The starting design was a nanobody, modelled against a protein listed as the N-methyl-D-aspartate receptor NMDAR2C subunit from Moraxellaceae, possibly just one domain of it. All the structures were computed, and every change in binding was a prediction, never a measurement.

The target sequence: MIDEQNLQLLERSWRRSFQTYPFSQNQSDSLFTQLLKAYSESQRSYHTLQHLMECLTKFERVFELSDHPREIEVALWFHDAIYDVKGHDNERMSADWAKKSVLDAGGTVDEGNRIYDLIMITQHSALPQTHDEKVLVDIDLSILGESMERFDEYDRQVRQEYAWVADDIFKEKRREVLGGFLARSQIFNSEYFFTHFEHFARENLKRALSQL

The starting nanobody: QVQLQESGGGLVQAGGSLRLSCAASERAFNFPYMGWFRQGPGKEREFAAAISSDGSSTYYADSVKGRFTISRDNDKNTVYLQMNSLKPDDTAVYYCAAFFLESVIKNNNVSLVAYWGQGTQVTVSS

Modelled complex:
Amino acid sequence: MIDEQNLQLLERSWRRSFQTYPFSQNQSDSLFTQLLKAYSESQRSYHTLQHLMECLTKFERVFELSDHPREIEVALWFHDAIYDVKGHDNERMSADWAKKSVLDAGGTVDEGNRIYDLIMITQHSALPQTHDEKVLVDIDLSILGESMERFDEYDRQVRQEYAWVADDIFKEKRREVLGGFLARSQIFNSEYFFTHFEHFARENLKRALSQL
Amino acid sequence: QVQLQESGGGLVQAGGSLRLSCAASERAFNFPYMGWFRQGPGKEREFAAAISSDGSSTYYADSVKGRFTISRDNDKNTVYLQMNSLKPDDTAVYYCAAFFLESVIKNNNVSLVAYWGQGTQVTVSS
């Protein structure tokens, strides 16, 4: 839901992320509109503007922990921009769009490559290595450590996005994913997220797994 | 699907009234702005009226101020355009629109509208 406060968050984040690029205001507004349209797609239940705004809100709390905070914020804007529920290349396609957009806006190749790599880590197949990768991954996973009510909503939203998958197959795959997080000695990589989210994430994961 | 469906167009005598409706999917209805644009014969599509998602702000083109009223019904996910004192110059295809940026209104920048309806014809006869 986009109320005035949420629109102000999105616009503030956009200016912080993209204002330094030399592209025109019209080019900037066009990209902003394209990204918001992407997060508004009908197949999305979790990977919506709500998810993006939650990520950006958390990023504002940890901005000073980042080596390249603007690059993390750009990566957050794009990290779920391409989302085909049946696809296997969402992160790569999102990273491609981000890199192209950064280069078209007048950013450097090195900056574009760092943003590309940041988005690719959101596949969650490899552990983050740099400070910025850890911050980004922790933001993306912080939903696990939210209130019981918000976590349960997130869990239903994920089920809705995978409504096309038979229930027994979904449950098997979901046990694998959630169990994998719970099996880690530490879910969150940074002090802020570990302190504030780790305990609640473990409780939420245990509850969700018991219901599968 | 983000969907916008207009209804209520038709033929009306000058001085008459007509109410347009735009039924929106839940996702479209929660955009920061919804509104109406119109395209008269041989003219560019132009802003007519808009309303913010919480209903606190309404916007009108100078050509329709005082005659048209935009409103929203949150229970039905519907935006209305009440058109009174209609003139032949109001003849146009009226398009429902959903968008994110107030600059769409301020600059009549139709290229930044996120979603359009299919349009409904309003014809005002003298």

Numbering runs sequentially along each chain, without an antibody scheme. The binder's CDR3 lay along a target helix, with L101 against D29 and F32, L112 against D29 and S30, and A114 and Y115 at K37. F100 bridged that helix and the target's I2. CDR1 met both the target's N-terminus and the region around S40, while S53 in CDR2 hydrogen-bonded to the backbone of I2.

The first mutant combined A114T and Y115W, and it seemed to leave predicted affinity far lower than at the start. Both original residues had rested against the target's K37, with A114 also making a backbone hydrogen bond to it. The mutant could not be placed reliably. Extra bulk may have crowded the lysine, though neither substitution was tested alone.

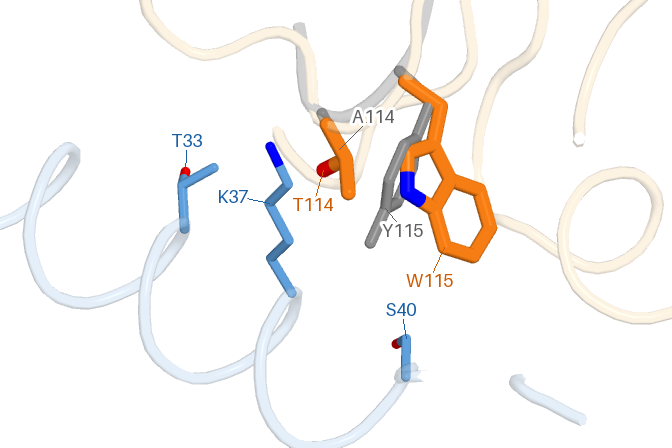
A114T and Y115W near the target's T33, K37 and S40, with old side chains gray, new ones orange and target residues blue. Dashes in these pictures mark polar contacts in a single prediction; the text goes by what most predictions agree on, which may be fewer bonds.

Next came F100L, a large regression in predicted binding from the running best. The phenylalanine had touched the target's I2, T33, L36 and K37, and with leucine no convincing complex emerged. Leucine is hydrophobic too, but perhaps lacked the flat ring's reach across that patch.

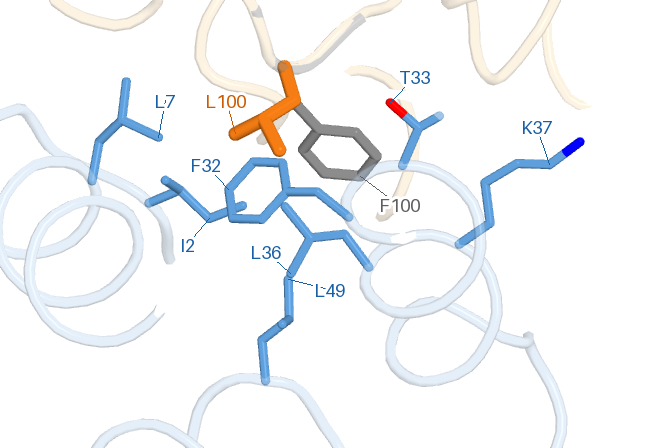
F100L, laid onto the earlier pose, among the target's I2, T33, L36 and K37.

The F100W mutant was predicted to bind far less strongly than the running best, and it too had no dependable placement. With both a smaller aliphatic side chain and a larger aromatic one disfavored, the site appeared to select for phenylalanine's particular size and shape.

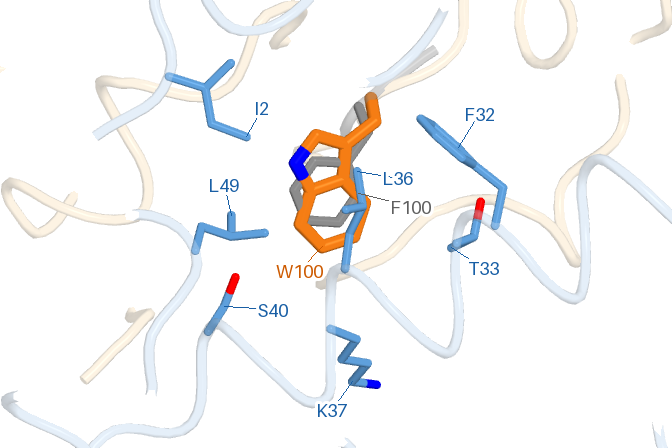
F100W among the target's I2, T33, L36 and K37.

For P32A, in CDR1, the predicted strength of binding grew, and this mutant became the running best. Proline had touched the target's I2 and L7, whereas alanine kept only L7. The binder also lost contacts from R27 to E41, N30 to M1 and F31 to S40. Those losses do not explain a gain, though removing proline's rigid ring may have let the loop settle more comfortably.

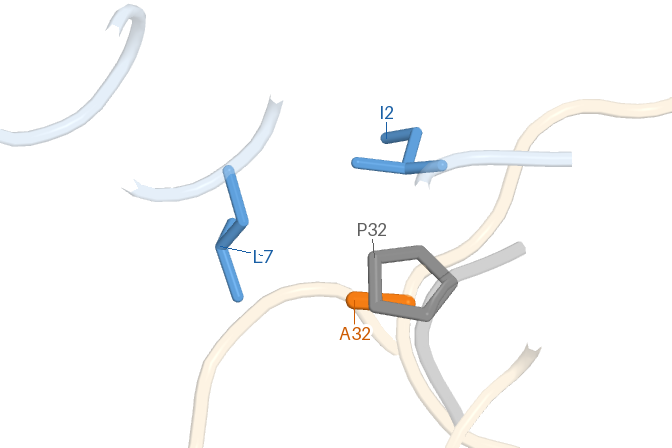
P32A beside the target's I2 and L7.

L112G, made on that new background, seemed to leave predicted affinity about where it was. Leucine's contacts with the target's D29 and S30 gave way to a backbone hydrogen bond to T33. The binder's L101 reached E11 and S103 bonded to D29, but A32 left L7 and S53 lost its bond to I2. Gains and losses may have balanced, and leucine stayed.

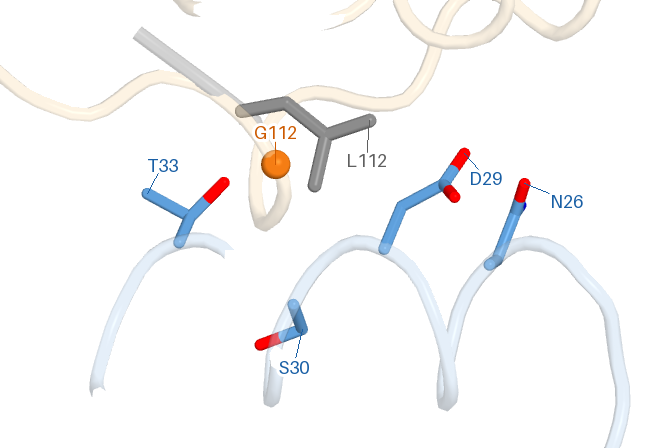
L112G near the target's N26, D29, S30 and T33.

S56R with S103T brought no real change from the running best in modelled binding, and was not kept. Binder position 56 had no lasting target contact as serine or arginine, and position 103 only grazed the target's D29 either way. Both were probably too peripheral for these substitutions to matter.

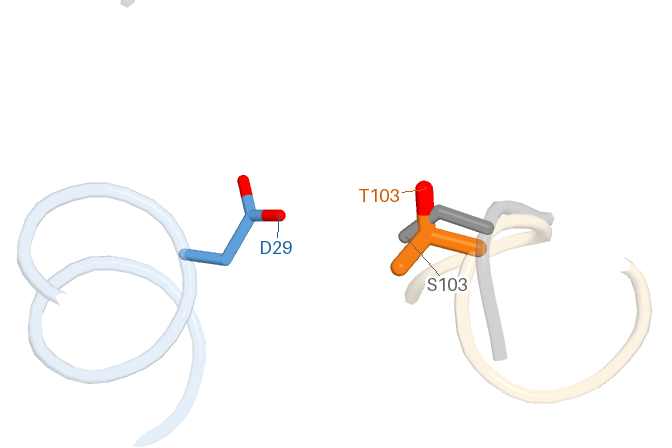
S103T beside the target's D29.

The mutant carrying F100V and A114L was predicted to bind much less strongly than the running best. It had no trustworthy pose in which to trace the old contacts around the target's I2, L36 and K37. The earlier substitutions of F100 made valine a sufficient suspect, so little could be learned about leucine at 114.

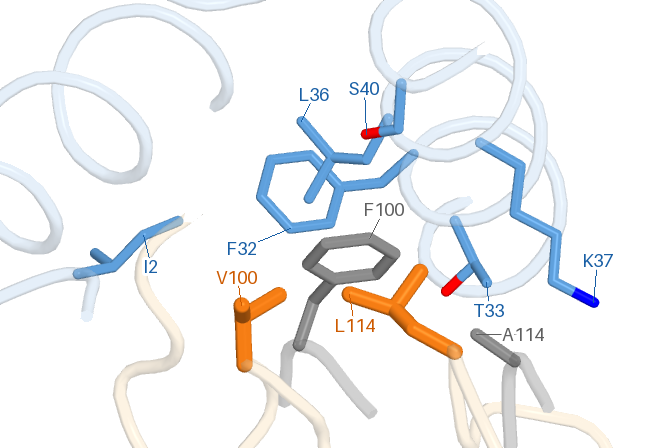
F100V and A114L near the target's I2, T33, L36 and K37.

For S53L with A114E, computed binding strength shrank sharply, and the binder's position became uncertain. Leucine removed the hydroxyl available to bond with the backbone of the target's I2. Glutamate offered a charge complementary to K37, but needed much more room than alanine. Either could have been responsible.

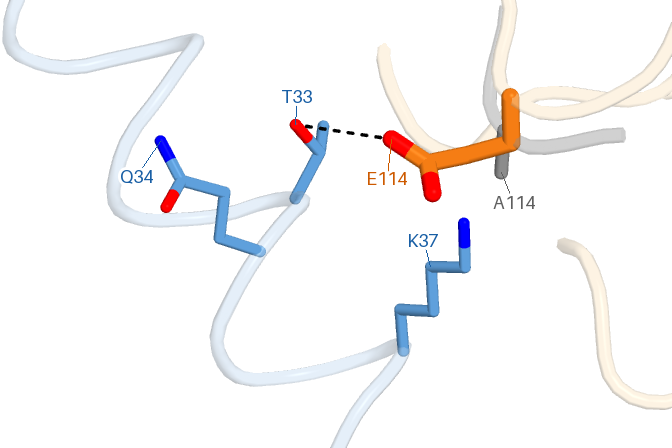
A114E near the target's T33, Q34 and K37.

L101E with N109D seemed to leave predicted affinity far lower. In the running best, L101 lay against the target's D29 and F32, and N109 hydrogen-bonded to N26. The mutant yielded no credible complex. Adding negative charges near D29, while giving up a hydrophobic partner for F32, was plausibly a poor chemical match.

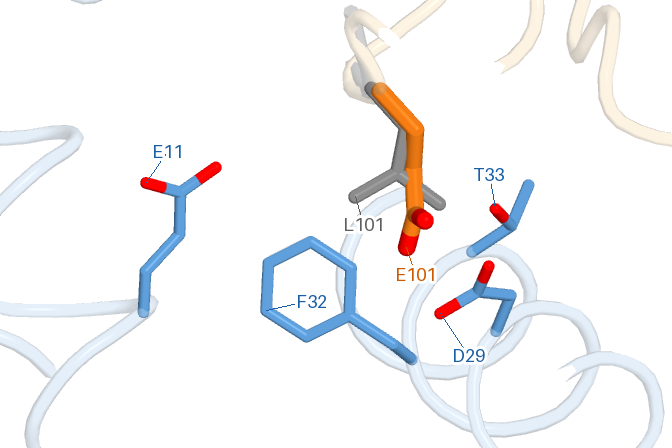
L101E, laid onto the earlier pose, near the target's E11, D29, F32 and T33.

Then came L112H, a regression from the running best in predicted binding. Histidine retained leucine's contacts with the target's D29 and S30 and added a hydrogen bond to N26, while the binder's S103 bonded to D29. However, F100 lost touch with T33. Polar groups pay to shed their water, and the new bonds may not have covered that cost.

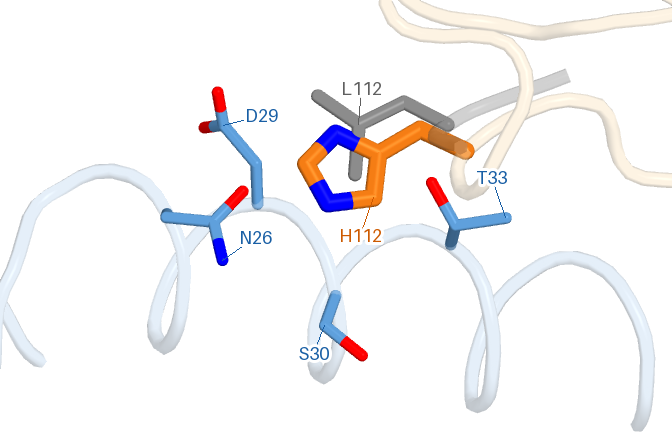
L112H near the target's N26, D29, S30 and T33.

The mutant with F29S and D54S was predicted to bind more strongly, and took over as the running best. The binder's F29 had made a backbone-to-backbone hydrogen bond with the target's M1. Serine instead rested against M1 and paired its backbone with that of I2. Meanwhile, D54 had brushed the target's D3, whereas S54 made no lasting contact. A better fit at the N-terminus, relief of charge repulsion, or both could account for the gain.

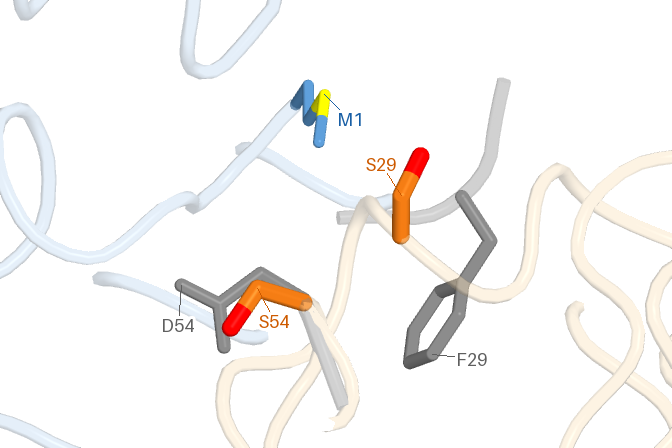
F29S and D54S with the target's M1, the old binder laid onto the new pose.

For F31Y with Y33F, the predicted strength of binding fell steeply. Binder position 31 traded a glancing contact with the target's I2 for one with S40, and F33 sat more firmly on L7 than tyrosine had. But S29 no longer rested on M1, and N109 lost its bond to N26. These modest shifts did not fully explain so large a drop.

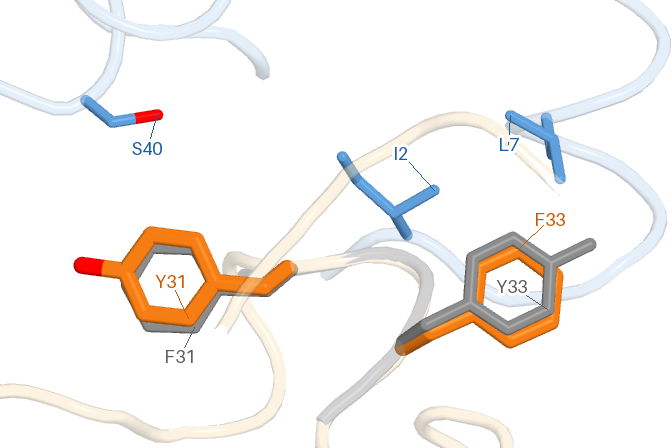
F31Y and Y33F near the target's I2, L7 and S40.

S29I with Y33D appeared to leave modelled affinity much lower, with no reliable pose. Branched isoleucine might have disturbed the backbone pairing that serine made with the target's I2. Aspartate put a charge where tyrosine had skimmed the hydrophobic L7. The two effects could not be separated.

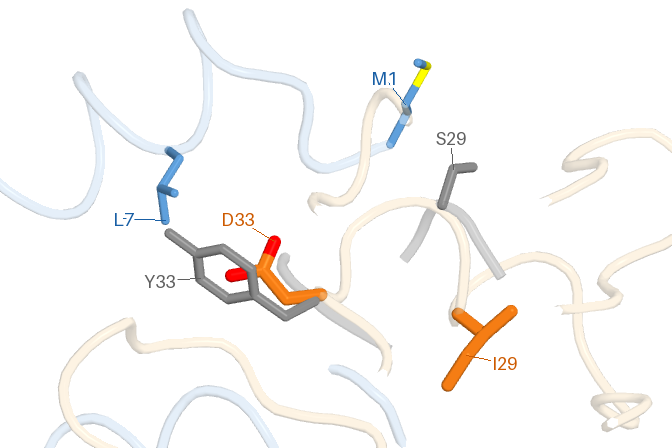
S29I and Y33D, laid onto the earlier pose, near the target's M1 and L7.

S103T with Y115D was a step back from the running best in predicted binding. Position 103 still only grazed the target's D29. D115 formed a salt bridge with K37, and the binder's N30 gained contact with L49. Since S103T had appeared in a neutral pair earlier, suspicion fell on Y115D: an exposed salt bridge may be worth less than a ring lying against lysine's hydrocarbon chain.

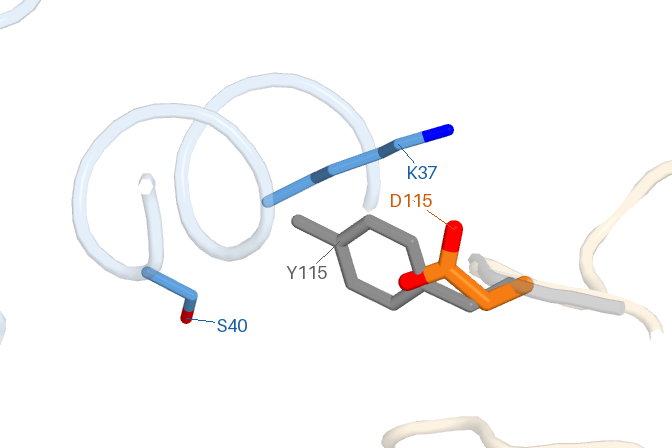
Y115D beside the target's K37 and S40.

The mutant with N30D and A114S was expected to bind less strongly than the running best. D30, like asparagine, only brushed the target's M1, I2, S40 and L49, and S114 preserved alanine's contacts with K37. The binder's N109 lost its hydrogen bond to N26, but nothing at the substituted positions clearly explained the decline.

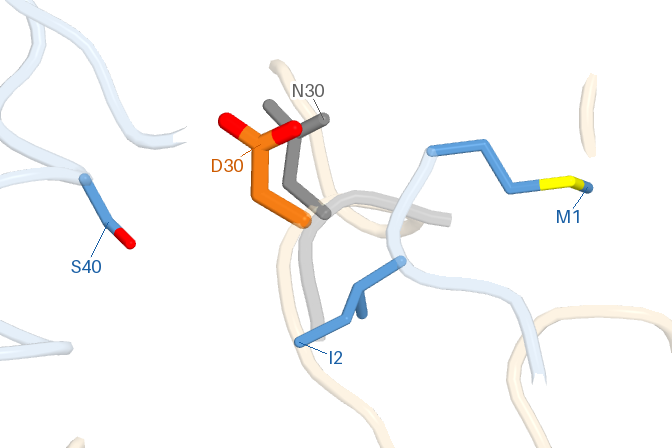
N30D near the target's M1, I2 and S40.

For S29R, computed binding strength shrank. Arginine kept serine's contacts with the target's M1 and I2 and added a backbone hydrogen bond to M1, which the binder's S53 now also touched. The contacts did not account for the loss, though a long, positive side chain may be unwelcome beside the target's amino terminus.

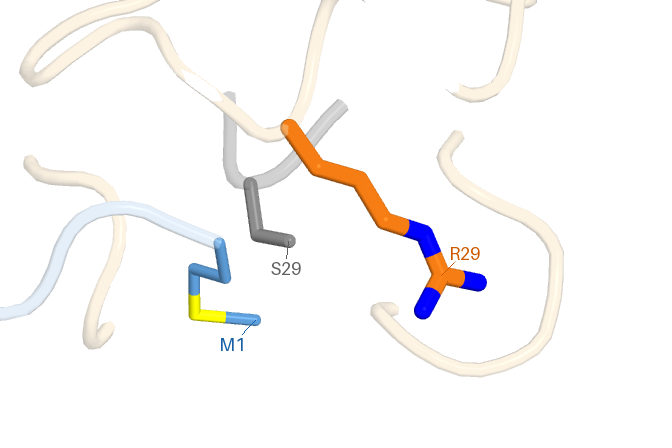
S29R beside the target's M1.

S29N seemed to leave predicted affinity about where it was, so serine stayed. Asparagine likewise rested on the target's M1 and paired with the backbone of I2, and the binder's Y33 settled against L7. Another small, neutral side chain apparently served equally well.

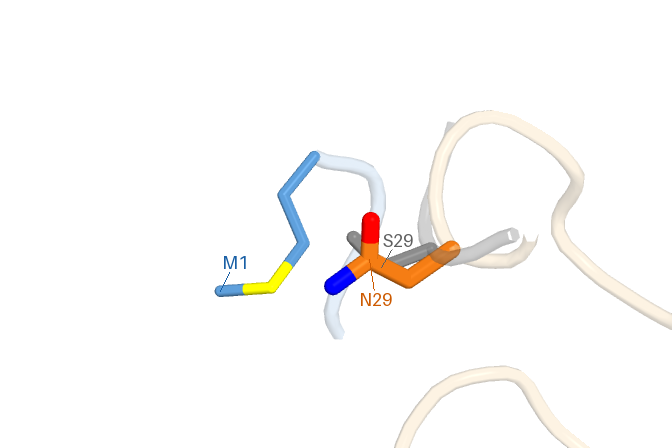
S29N beside the target's M1.

The best design overall therefore carried F29S, P32A and D54S. It was predicted to bind far better than the start, with moderate confidence in the modelled interface.

Its sequence: QVQLQESGGGLVQAGGSLRLSCAASERASNFAYMGWFRQGPGKEREFAAAISSSGSSTYYADSVKGRFTISRDNDKNTVYLQMNSLKPDDTAVYYCAAFFLESVIKNNNVSLVAYWGQGTQVTVSS

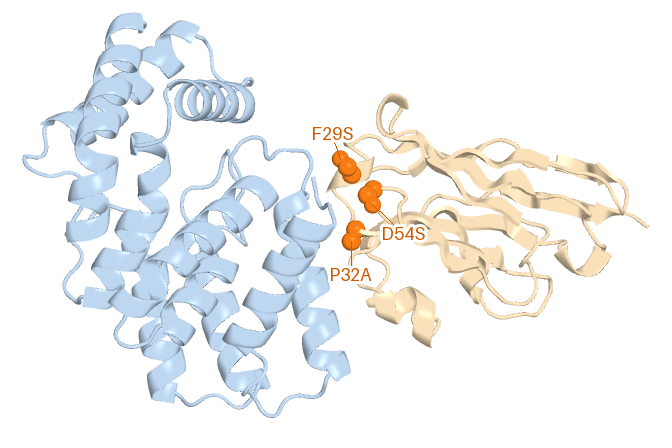
The final complex, with the target pale blue, the binder pale orange and side chains that differ from the start as orange spheres.

So what did this target want from a binder? Along its helix, the predictions favored keeping CDR3 intact: phenylalanine at 100 against the target's I2, L36 and K37, leucine at 101 against D29 and F32, and N109 bonded to N26. At the target's K37, they favored a small alanine at 114 and tyrosine at 115. Apart from F100, these preferences rested on paired substitutions. Position 112 accepted leucine or glycine, but did less well with histidine.

At the target's N-terminus, the predictions favored serine or asparagine at binder position 29, pairing with the backbone of I2, and alanine over proline at 32, against L7. The best design also kept S53's hydrogen bond and had no negative charge at 54. The models argued against resizing F100 or putting arginine at 29, and more tentatively against adding bulk beside the target's K37 or acidic residues near its D29. An extra hydrogen bond or salt bridge was no guarantee of better predicted binding.